# A minibinder on the sheet face of a ThiS family protein

The binder covers a β-sheet surface of its target, a ThiS family protein from Pseudomonadota. Two phenylalanines and a leucine form a hydrophobic patch there, bordered by loops bearing acidic and basic side chains.

Target sequence: MIKVVLQGSLKAAAGGRSEFALEATNIRQLLDRLGEADPALLPVLERGVAVSIDGQLYRDAWYQAIPPDSEVFLFGKMAGG

Starting minibinder, 65 residues: NKLTQEEIREIARTFARIVLRRYRKMGGKMTLEEILREAYPIMEDMFGEETAKEIMRLVLRLLSQ

In silico complex, binder last:
């Protein structure tokens, strides 16, 4: 189980819910499980996300492993003009 | 479309926490400036240039305390 803390547009899309507990071992699985847990997040997830794992930021790193007990933050890309 | 002022402050607090955690894990191998420089392109991609600069300004203020 990984605790993921949502920020910004993702937290807003989740109706203010910031914390999810998900069963995932890499970023791809994390995002899949998050979308299953709250489908309202899907449009933001599809637009793009950045993931912080213990202070290291990742973009498009689908197979990056997430160690147990990692501190995980997730940021959604803003809808840009 | 735009983040509220409270959301921007929350994101800045989170980024300050993220940067400090990485700084500690690096054990002196990277400066705070180097870590922030590494993170900034991702912040700009996620939030846009204007908002990323505002978040960075707040992060720098928090780290100087």
């Amino acid at each position: 189980m990984i605790k993921v803390v949502l920020q910004g547009s993702l937290k807003a899309a989740a109706g203010g819910r910031s914390e999810f507990a998900l069963e995932a071992t890499n970023i791809r699985q994390l995002l899949d499980r998050l979308g299953e847990a709250d489908p309202a997040l899907l449009p933001v997830l599809e637009r793009g996300v950045a993931v912080s794992i213990d202070g290291q930021l990742y973009r498009d790193a689908w197979y990056q492993a997430i160690p147990p007990d990692s501190e995980v933050f997730l940021f959604g890309k803003m809808a840009g003009g | 479309n735009k983040l509220t002022q409270e959301e921007i402050r929350e994101i800045a607090r989170t980024f300050a926490r993220i940067v400090l955690r990485r700084y500690r894990k690096m054990g002196g191998k990277m400066t705070l400036e180097e870590i922030l420089r590494e993170a900034y392109p991702i912040m700009e991609d996620m939030f846009g240039e204007e908002t990323a600069k505002e978040i960075m300004r707040l992060v720098l203020r928090l780290l100087s305390q």

The binder's first helix lies across target Leu57, Phe73 and Phe75 and reaches the acidic Asp54 and Glu71. Its second helix meets target Val49, Ala50, Arg59 and the stretch from Gly76 to Met78. All structures and binding effects described here are computed, not measured. Each variant is made from, and compared with, the best design so far, called the reference.

## 1. Arg17Val/Lys25Phe/Glu38Arg

Arg17Val/Lys25Phe/Glu38Arg is far inferior to the starting design by the score. In the first helix, binder Arg17 rests against target Phe73 and forms a salt bridge with Glu71, while binder Lys25 pairs with target Asp54. Neither hydrophobic replacement holds a steady contact, nor does Arg38 in the binder's second helix, and binder Arg21 also loses its bridge to Asp54. Stripping partners from the acidic border probably hurts, although the substitutions cannot be judged separately.

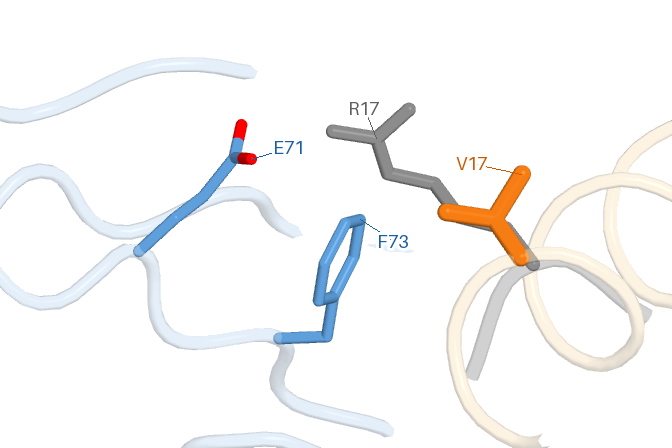
Arg17Val beside target Glu71 and Phe73, with the old side chain in gray, the new one in orange and target residues in blue. Each close-up shows one of several predicted models, with close polar atoms joined by dashes; a bond that most other predictions lack is treated as absent in the text.

## 2. Arg17His

With Arg17His alone, the design is more likely to bind, by the model. Histidine stays against target Glu71 and Phe73, exchanging the salt bridge to Glu71 for a hydrogen bond. Its compact polar ring may suit a site between a carboxylate and an aromatic ring, with less flexibility to lose than arginine. This variant becomes the reference.

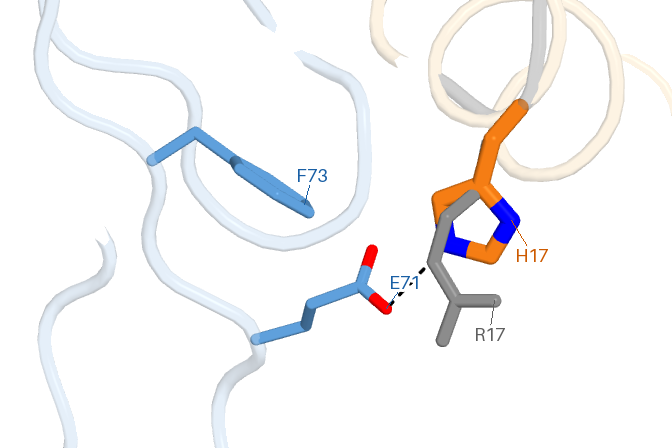
Arg17His with target Glu71 and Phe73.

## 3. Leu3Val/Arg22Met/Met46Arg

Leu3Val/Arg22Met/Met46Arg makes binding far less likely, by the model. In the reference, binder Leu3 touches target Gly8 and Met78, and binder Arg22 hydrogen-bonds to target Gln56. Binder Met46 lies among target Val49, Ala50, Arg59 and Lys77. The variant cannot be placed reliably, so its contacts are unknown. An arginine near two basic target residues is one plausible cause, but the other substitutions may contribute.

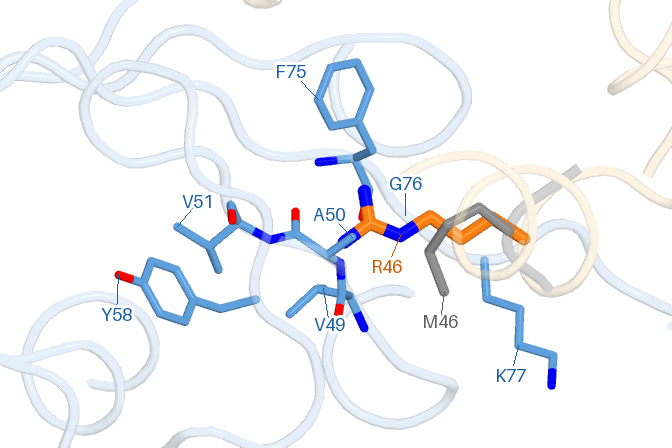
Met46Arg, with the variant laid onto the reference pose, beside target Val49, Ala50, Val51, Tyr58, Phe75, Gly76 and Lys77.

## 4. Arg21Lys

The first-helix substitution Arg21Lys is superior by the score. Lysine, like arginine, lies against target Asp54 and Glu71 and forms salt bridges with both. The charge pairing is preserved, and the unchanged contacts do not explain the gain. Lys21 joins His17 in the reference.

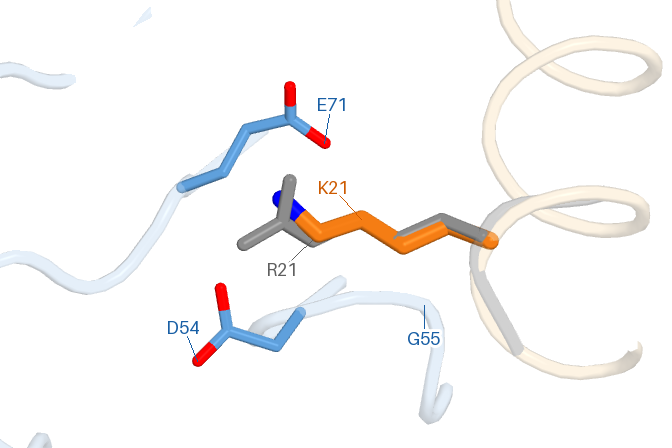
Arg21Lys with target Asp54, Gly55 and Glu71.

## 5. Phe15Tyr

By the model, Phe15Tyr leaves the design far less likely to bind. Binder Phe15, in the first helix, contacts target Leu57 and Phe75, whereas tyrosine keeps only Leu57. Binder Lys21 also stops packing against target Glu71. The added hydroxyl probably fits poorly on this hydrophobic patch, where it would shed water without gaining a hydrogen bond.

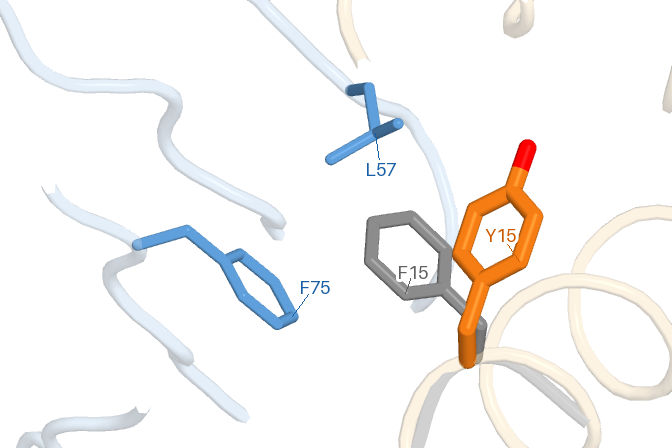
Phe15Tyr next to target Leu57 and Phe75.

## 6. Met46Phe

Met46Phe, in the second helix, is inferior by the score. The backbone hydrogen bond to target Met78 persists, and the ring adds target Gly48 and Gly76 as neighbors while giving up Arg59. Broader contact brings no benefit here. Flexible methionine may follow this surface better than a rigid ring.

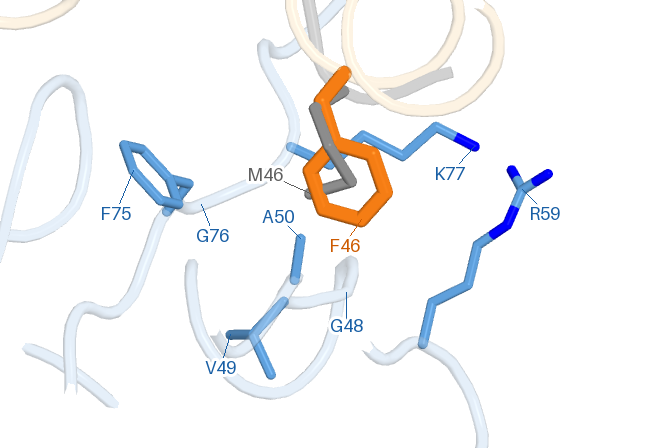
Met46Phe among target Gly48, Val49, Ala50, Arg59, Phe75, Gly76 and Lys77.

## 7. Asp45Glu/Met46Phe/Phe47Tyr

The variant Asp45Glu/Met46Phe/Phe47Tyr is less likely to bind, by the model. Binder Glu45 preserves the salt bridges to target Arg59 and Lys77. Binder Phe46 again leaves Arg59 and now reaches target Phe75, while binder Tyr47 loses Phe75 and retains only target Met78. Binder Phe15 also parts from target Leu57. Disturbed hydrophobic packing may account for the decline, though no single substitution can be blamed.

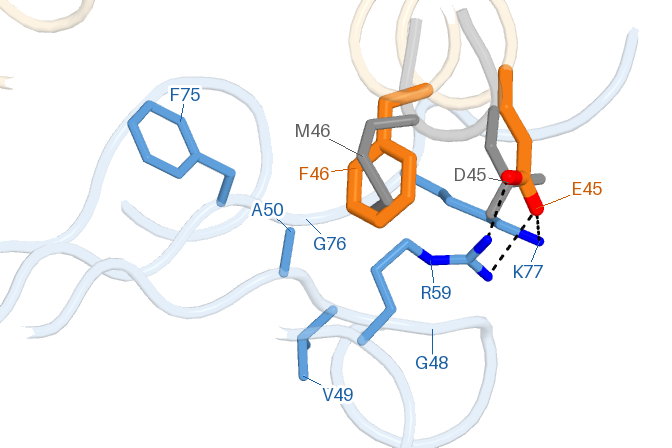
Met46Phe and Asp45Glu with target residues including Val49, Arg59, Phe75 and Lys77.

## 8. Pro41Glu/Asp45Glu/Glu50Arg

Pro41Glu/Asp45Glu/Glu50Arg proves superior by the score. Binder Glu45 now lies against target Arg59 as well as pairing with its charge, but the bridge to target Lys77 is gone. Binder positions 41 and 50, in the second and third helices, have no lasting target contact before or after. Removing a proline may steady the second helix, and the longer acid may fit Arg59 better, but neither effect is isolated. All three substitutions enter the reference.

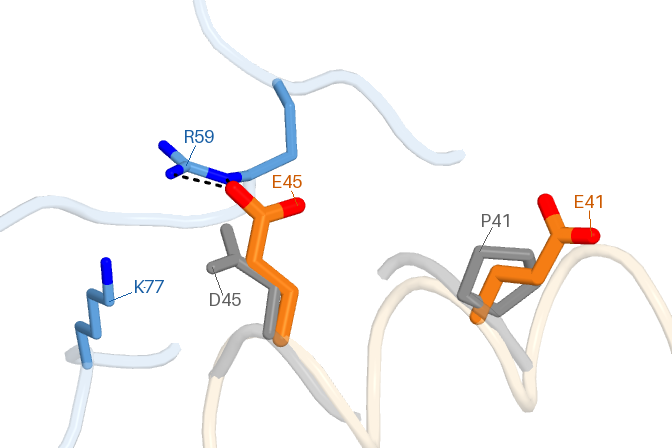
Asp45Glu and Pro41Glu with target Arg59 and Lys77.

## 9. Ile11Tyr

By the score, Ile11Tyr is inferior to the new reference. Binder Ile11, in the first helix, only grazes target Gln7, Gly8 and Phe75. Tyrosine packs against them all, but binder Leu3 loses Gly8 and binder Phe47 loses Phe75. The larger ring appears to gain its place by displacing its neighbors.

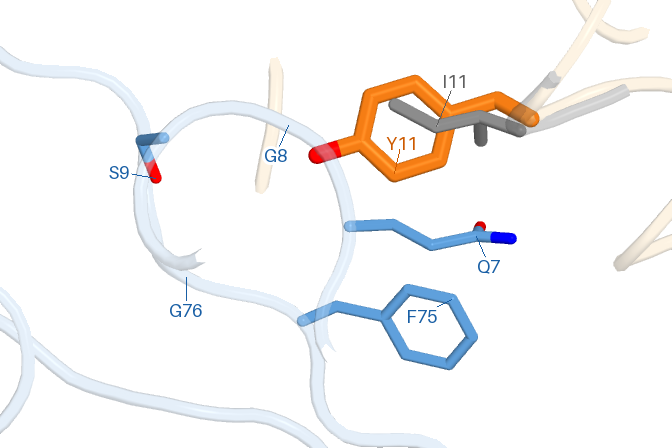
Ile11Tyr near target Gln7, Gly8, Ser9, Phe75 and Gly76.

## 10. Lys29Ala

Lys29Ala is about as likely to bind as the reference, by the model. Neither side chain at this binder loop position engages the target steadily, which fits the neutral result. The substitution is not carried forward.

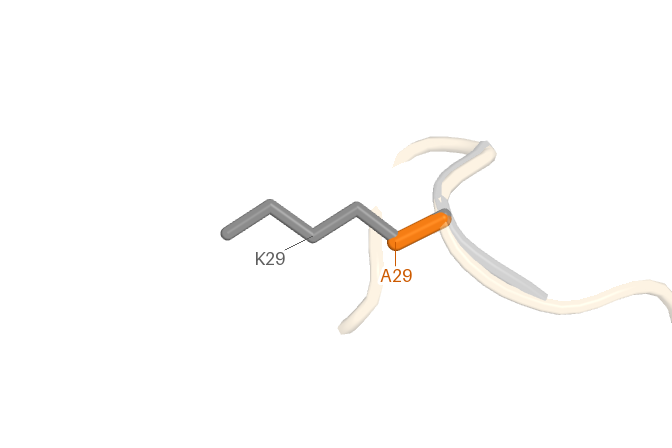
Lys29Ala, with no target residue close enough to be drawn.

## 11. Phe15Tyr

Phe15Tyr, now made in the current reference, is inferior by the score. This time tyrosine keeps target Phe75 and loses Leu57, and binder Met46 loses target Gly76. In both backgrounds tyrosine holds only part of the patch that phenylalanine spans, suggesting that the site accommodates a hydroxyl poorly.

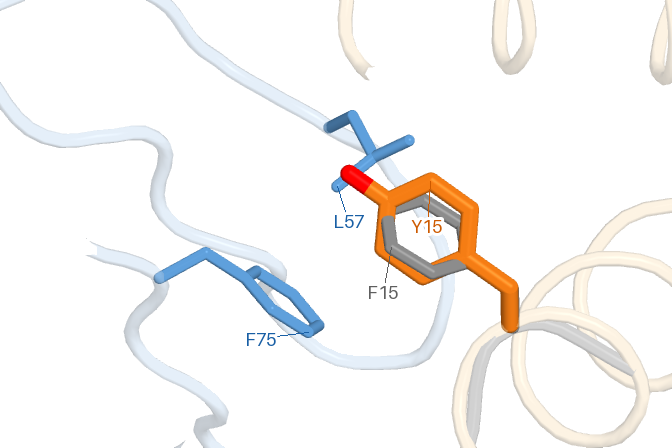
Phe15Tyr with target Leu57 and Phe75.

## 12. Lys21Glu

The charge reversal Lys21Glu makes binding less likely, by the model. The salt bridges to target Asp54 and Glu71 disappear, and the glutamate, touching target Gly55, sits near the like charge of Asp54. Binder Lys25 picks up a bridge to Asp54, apparently too little to offset the repulsion and lost pairing.

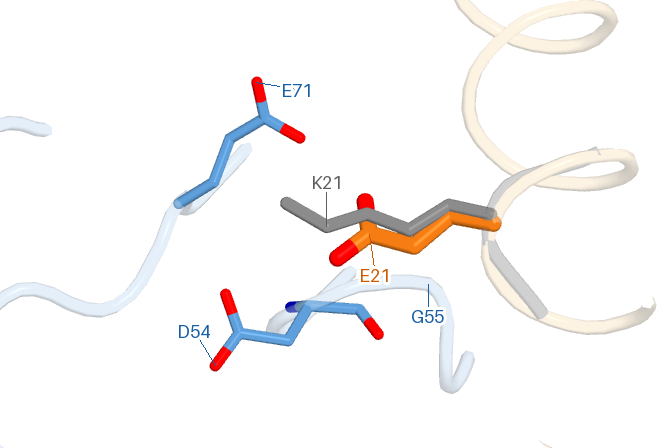
Lys21Glu beside target Asp54, Gly55 and Glu71.

## 13. Thr14Tyr

Thr14Tyr is far inferior by the score. Binder Thr14, in the first helix, hydrogen-bonds to target Gln7 and nestles against Phe73 and Phe75. Tyrosine keeps these interactions and adds target Val5, while binder Met46 loses target Gly76. The contacts hardly explain so large a decline; perhaps the bulky ring keeps the helix from seating closely.

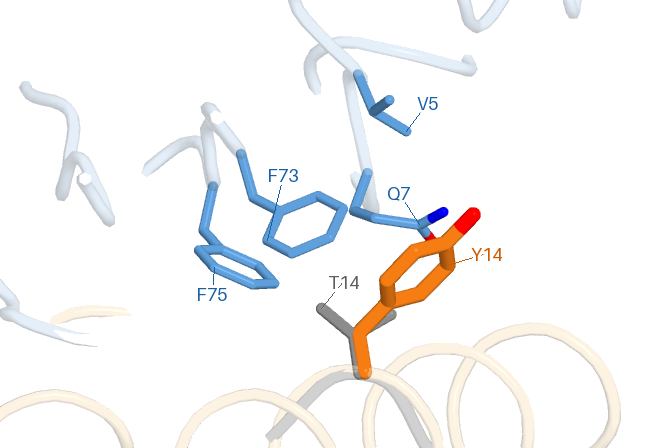
Thr14Tyr among target Val5, Gln7, Phe73 and Phe75.

## 14. Lys25Arg/Ile42Val/Met46Phe

By the score, Lys25Arg/Ile42Val/Met46Phe is roughly level with the reference. Binder Arg25 rests on target Asp54, which lysine only brushes, and binder Val42 keeps isoleucine's contacts with target Leu57 and Arg59. Binder Phe46 adds target Gly48 and here retains Arg59, although binder Glu45 stops packing on that arginine. The cost of Phe46 thus seems to depend on its neighbors. The reference is unchanged.

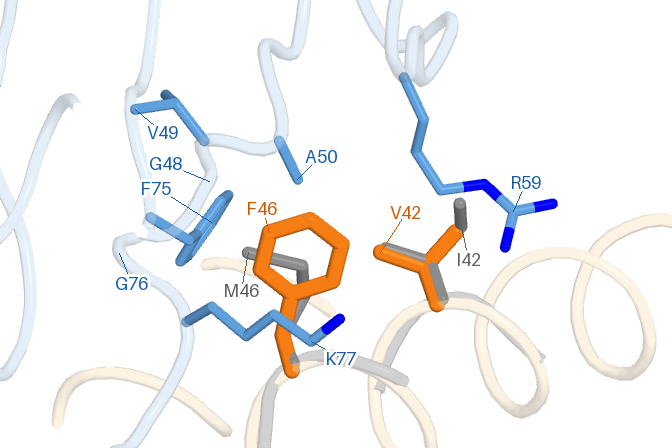
Met46Phe and Ile42Val with target residues including Gly48, Ala50, Arg59 and Lys77.

## 15. Lys25Ala

Lys25Ala leaves the likelihood of binding about the same, by the model. Alanine removes only a glancing contact with target Asp54, which is already paired with binder Lys21. The lysine at binder position 25 appears dispensable in this background, though the reference keeps it.

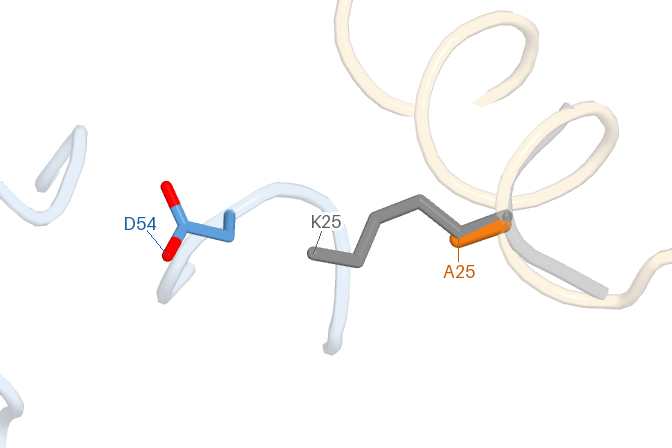
Lys25Ala near target Asp54.

## 16. Asn1Glu/Leu3Phe/Arg22Lys

Asn1Glu/Leu3Phe/Arg22Lys is inferior by the score. In the binder's N-terminal loop, Asn1 skims target Met78, whereas Glu1 hydrogen-bonds to the backbone of target Ala79. Binder Phe3 keeps target Gly8 and Met78. Binder Lys22 retains the hydrogen bond to target Gln56 but no longer packs against it. Elsewhere, binder Lys25 gains a hydrogen bond to the backbone of target Asp54, and binder Thr51 meets Met78. These changes, mostly gains, do not readily explain the decline.

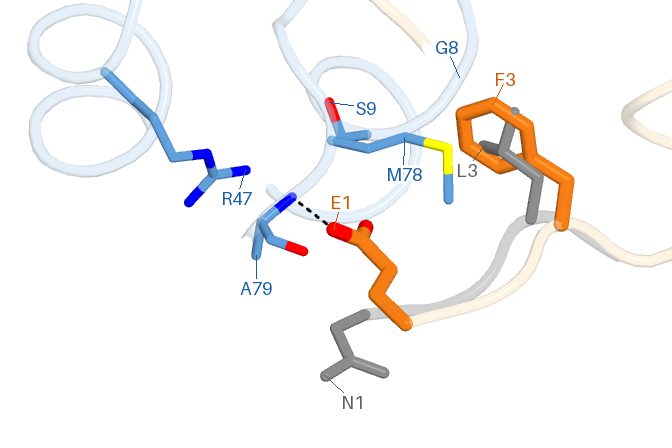
Leu3Phe and Asn1Glu with target Gly8, Ser9, Arg47, Met78 and Ala79.

## The resulting design

The best design is variant 8, carrying Arg17His/Arg21Lys/Pro41Glu/Asp45Glu/Glu50Arg. It is far superior to the start by the score, and its interface is predicted with confidence.

Final sequence: NKLTQEEIREIARTFAHIVLKRYRKMGGKMTLEEILREAYEIMEEMFGERTAKEIMRLVLRLLSQ

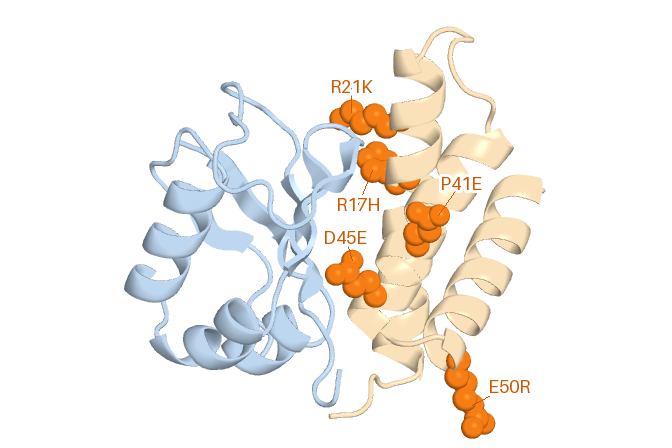
The whole final complex, with the target in pale blue, the binder in pale orange and side chains that differ from the start as orange spheres.

## What the target asks of a binder

The predictions favor close, largely nonpolar packing over target Leu57, Phe73 and Phe75. The binder supplies it through a small Thr14 that also hydrogen-bonds to target Gln7, phenylalanines at 15 and 47, and aliphatic residues at 18 and 42. Binder Met46 extends this surface and forms a backbone hydrogen bond with target Met78. No variant with phenylalanine there improves on its reference.

At the border, the favored design sets binder His17 against target Glu71 and Phe73, binder Lys21 between target Asp54 and Glu71, and binder Glu45 against target Arg59. The gain with Glu45 appears only alongside Pro41Glu/Glu50Arg. Binder Leu3, Glu10 and Arg22 complete the rim at target Met78, Lys11 and Gln56, respectively, though none is tested alone. Binder positions 25 and 29 tolerate alanine.

The predictions disfavor tyrosine at binder positions 11, 14 and 15, and an acid at 21. Combined substitutions also caution, less directly, against valine at 17, arginine at 46 and tyrosine at 47. On this surface, the model favors matched size and charge over additional contact.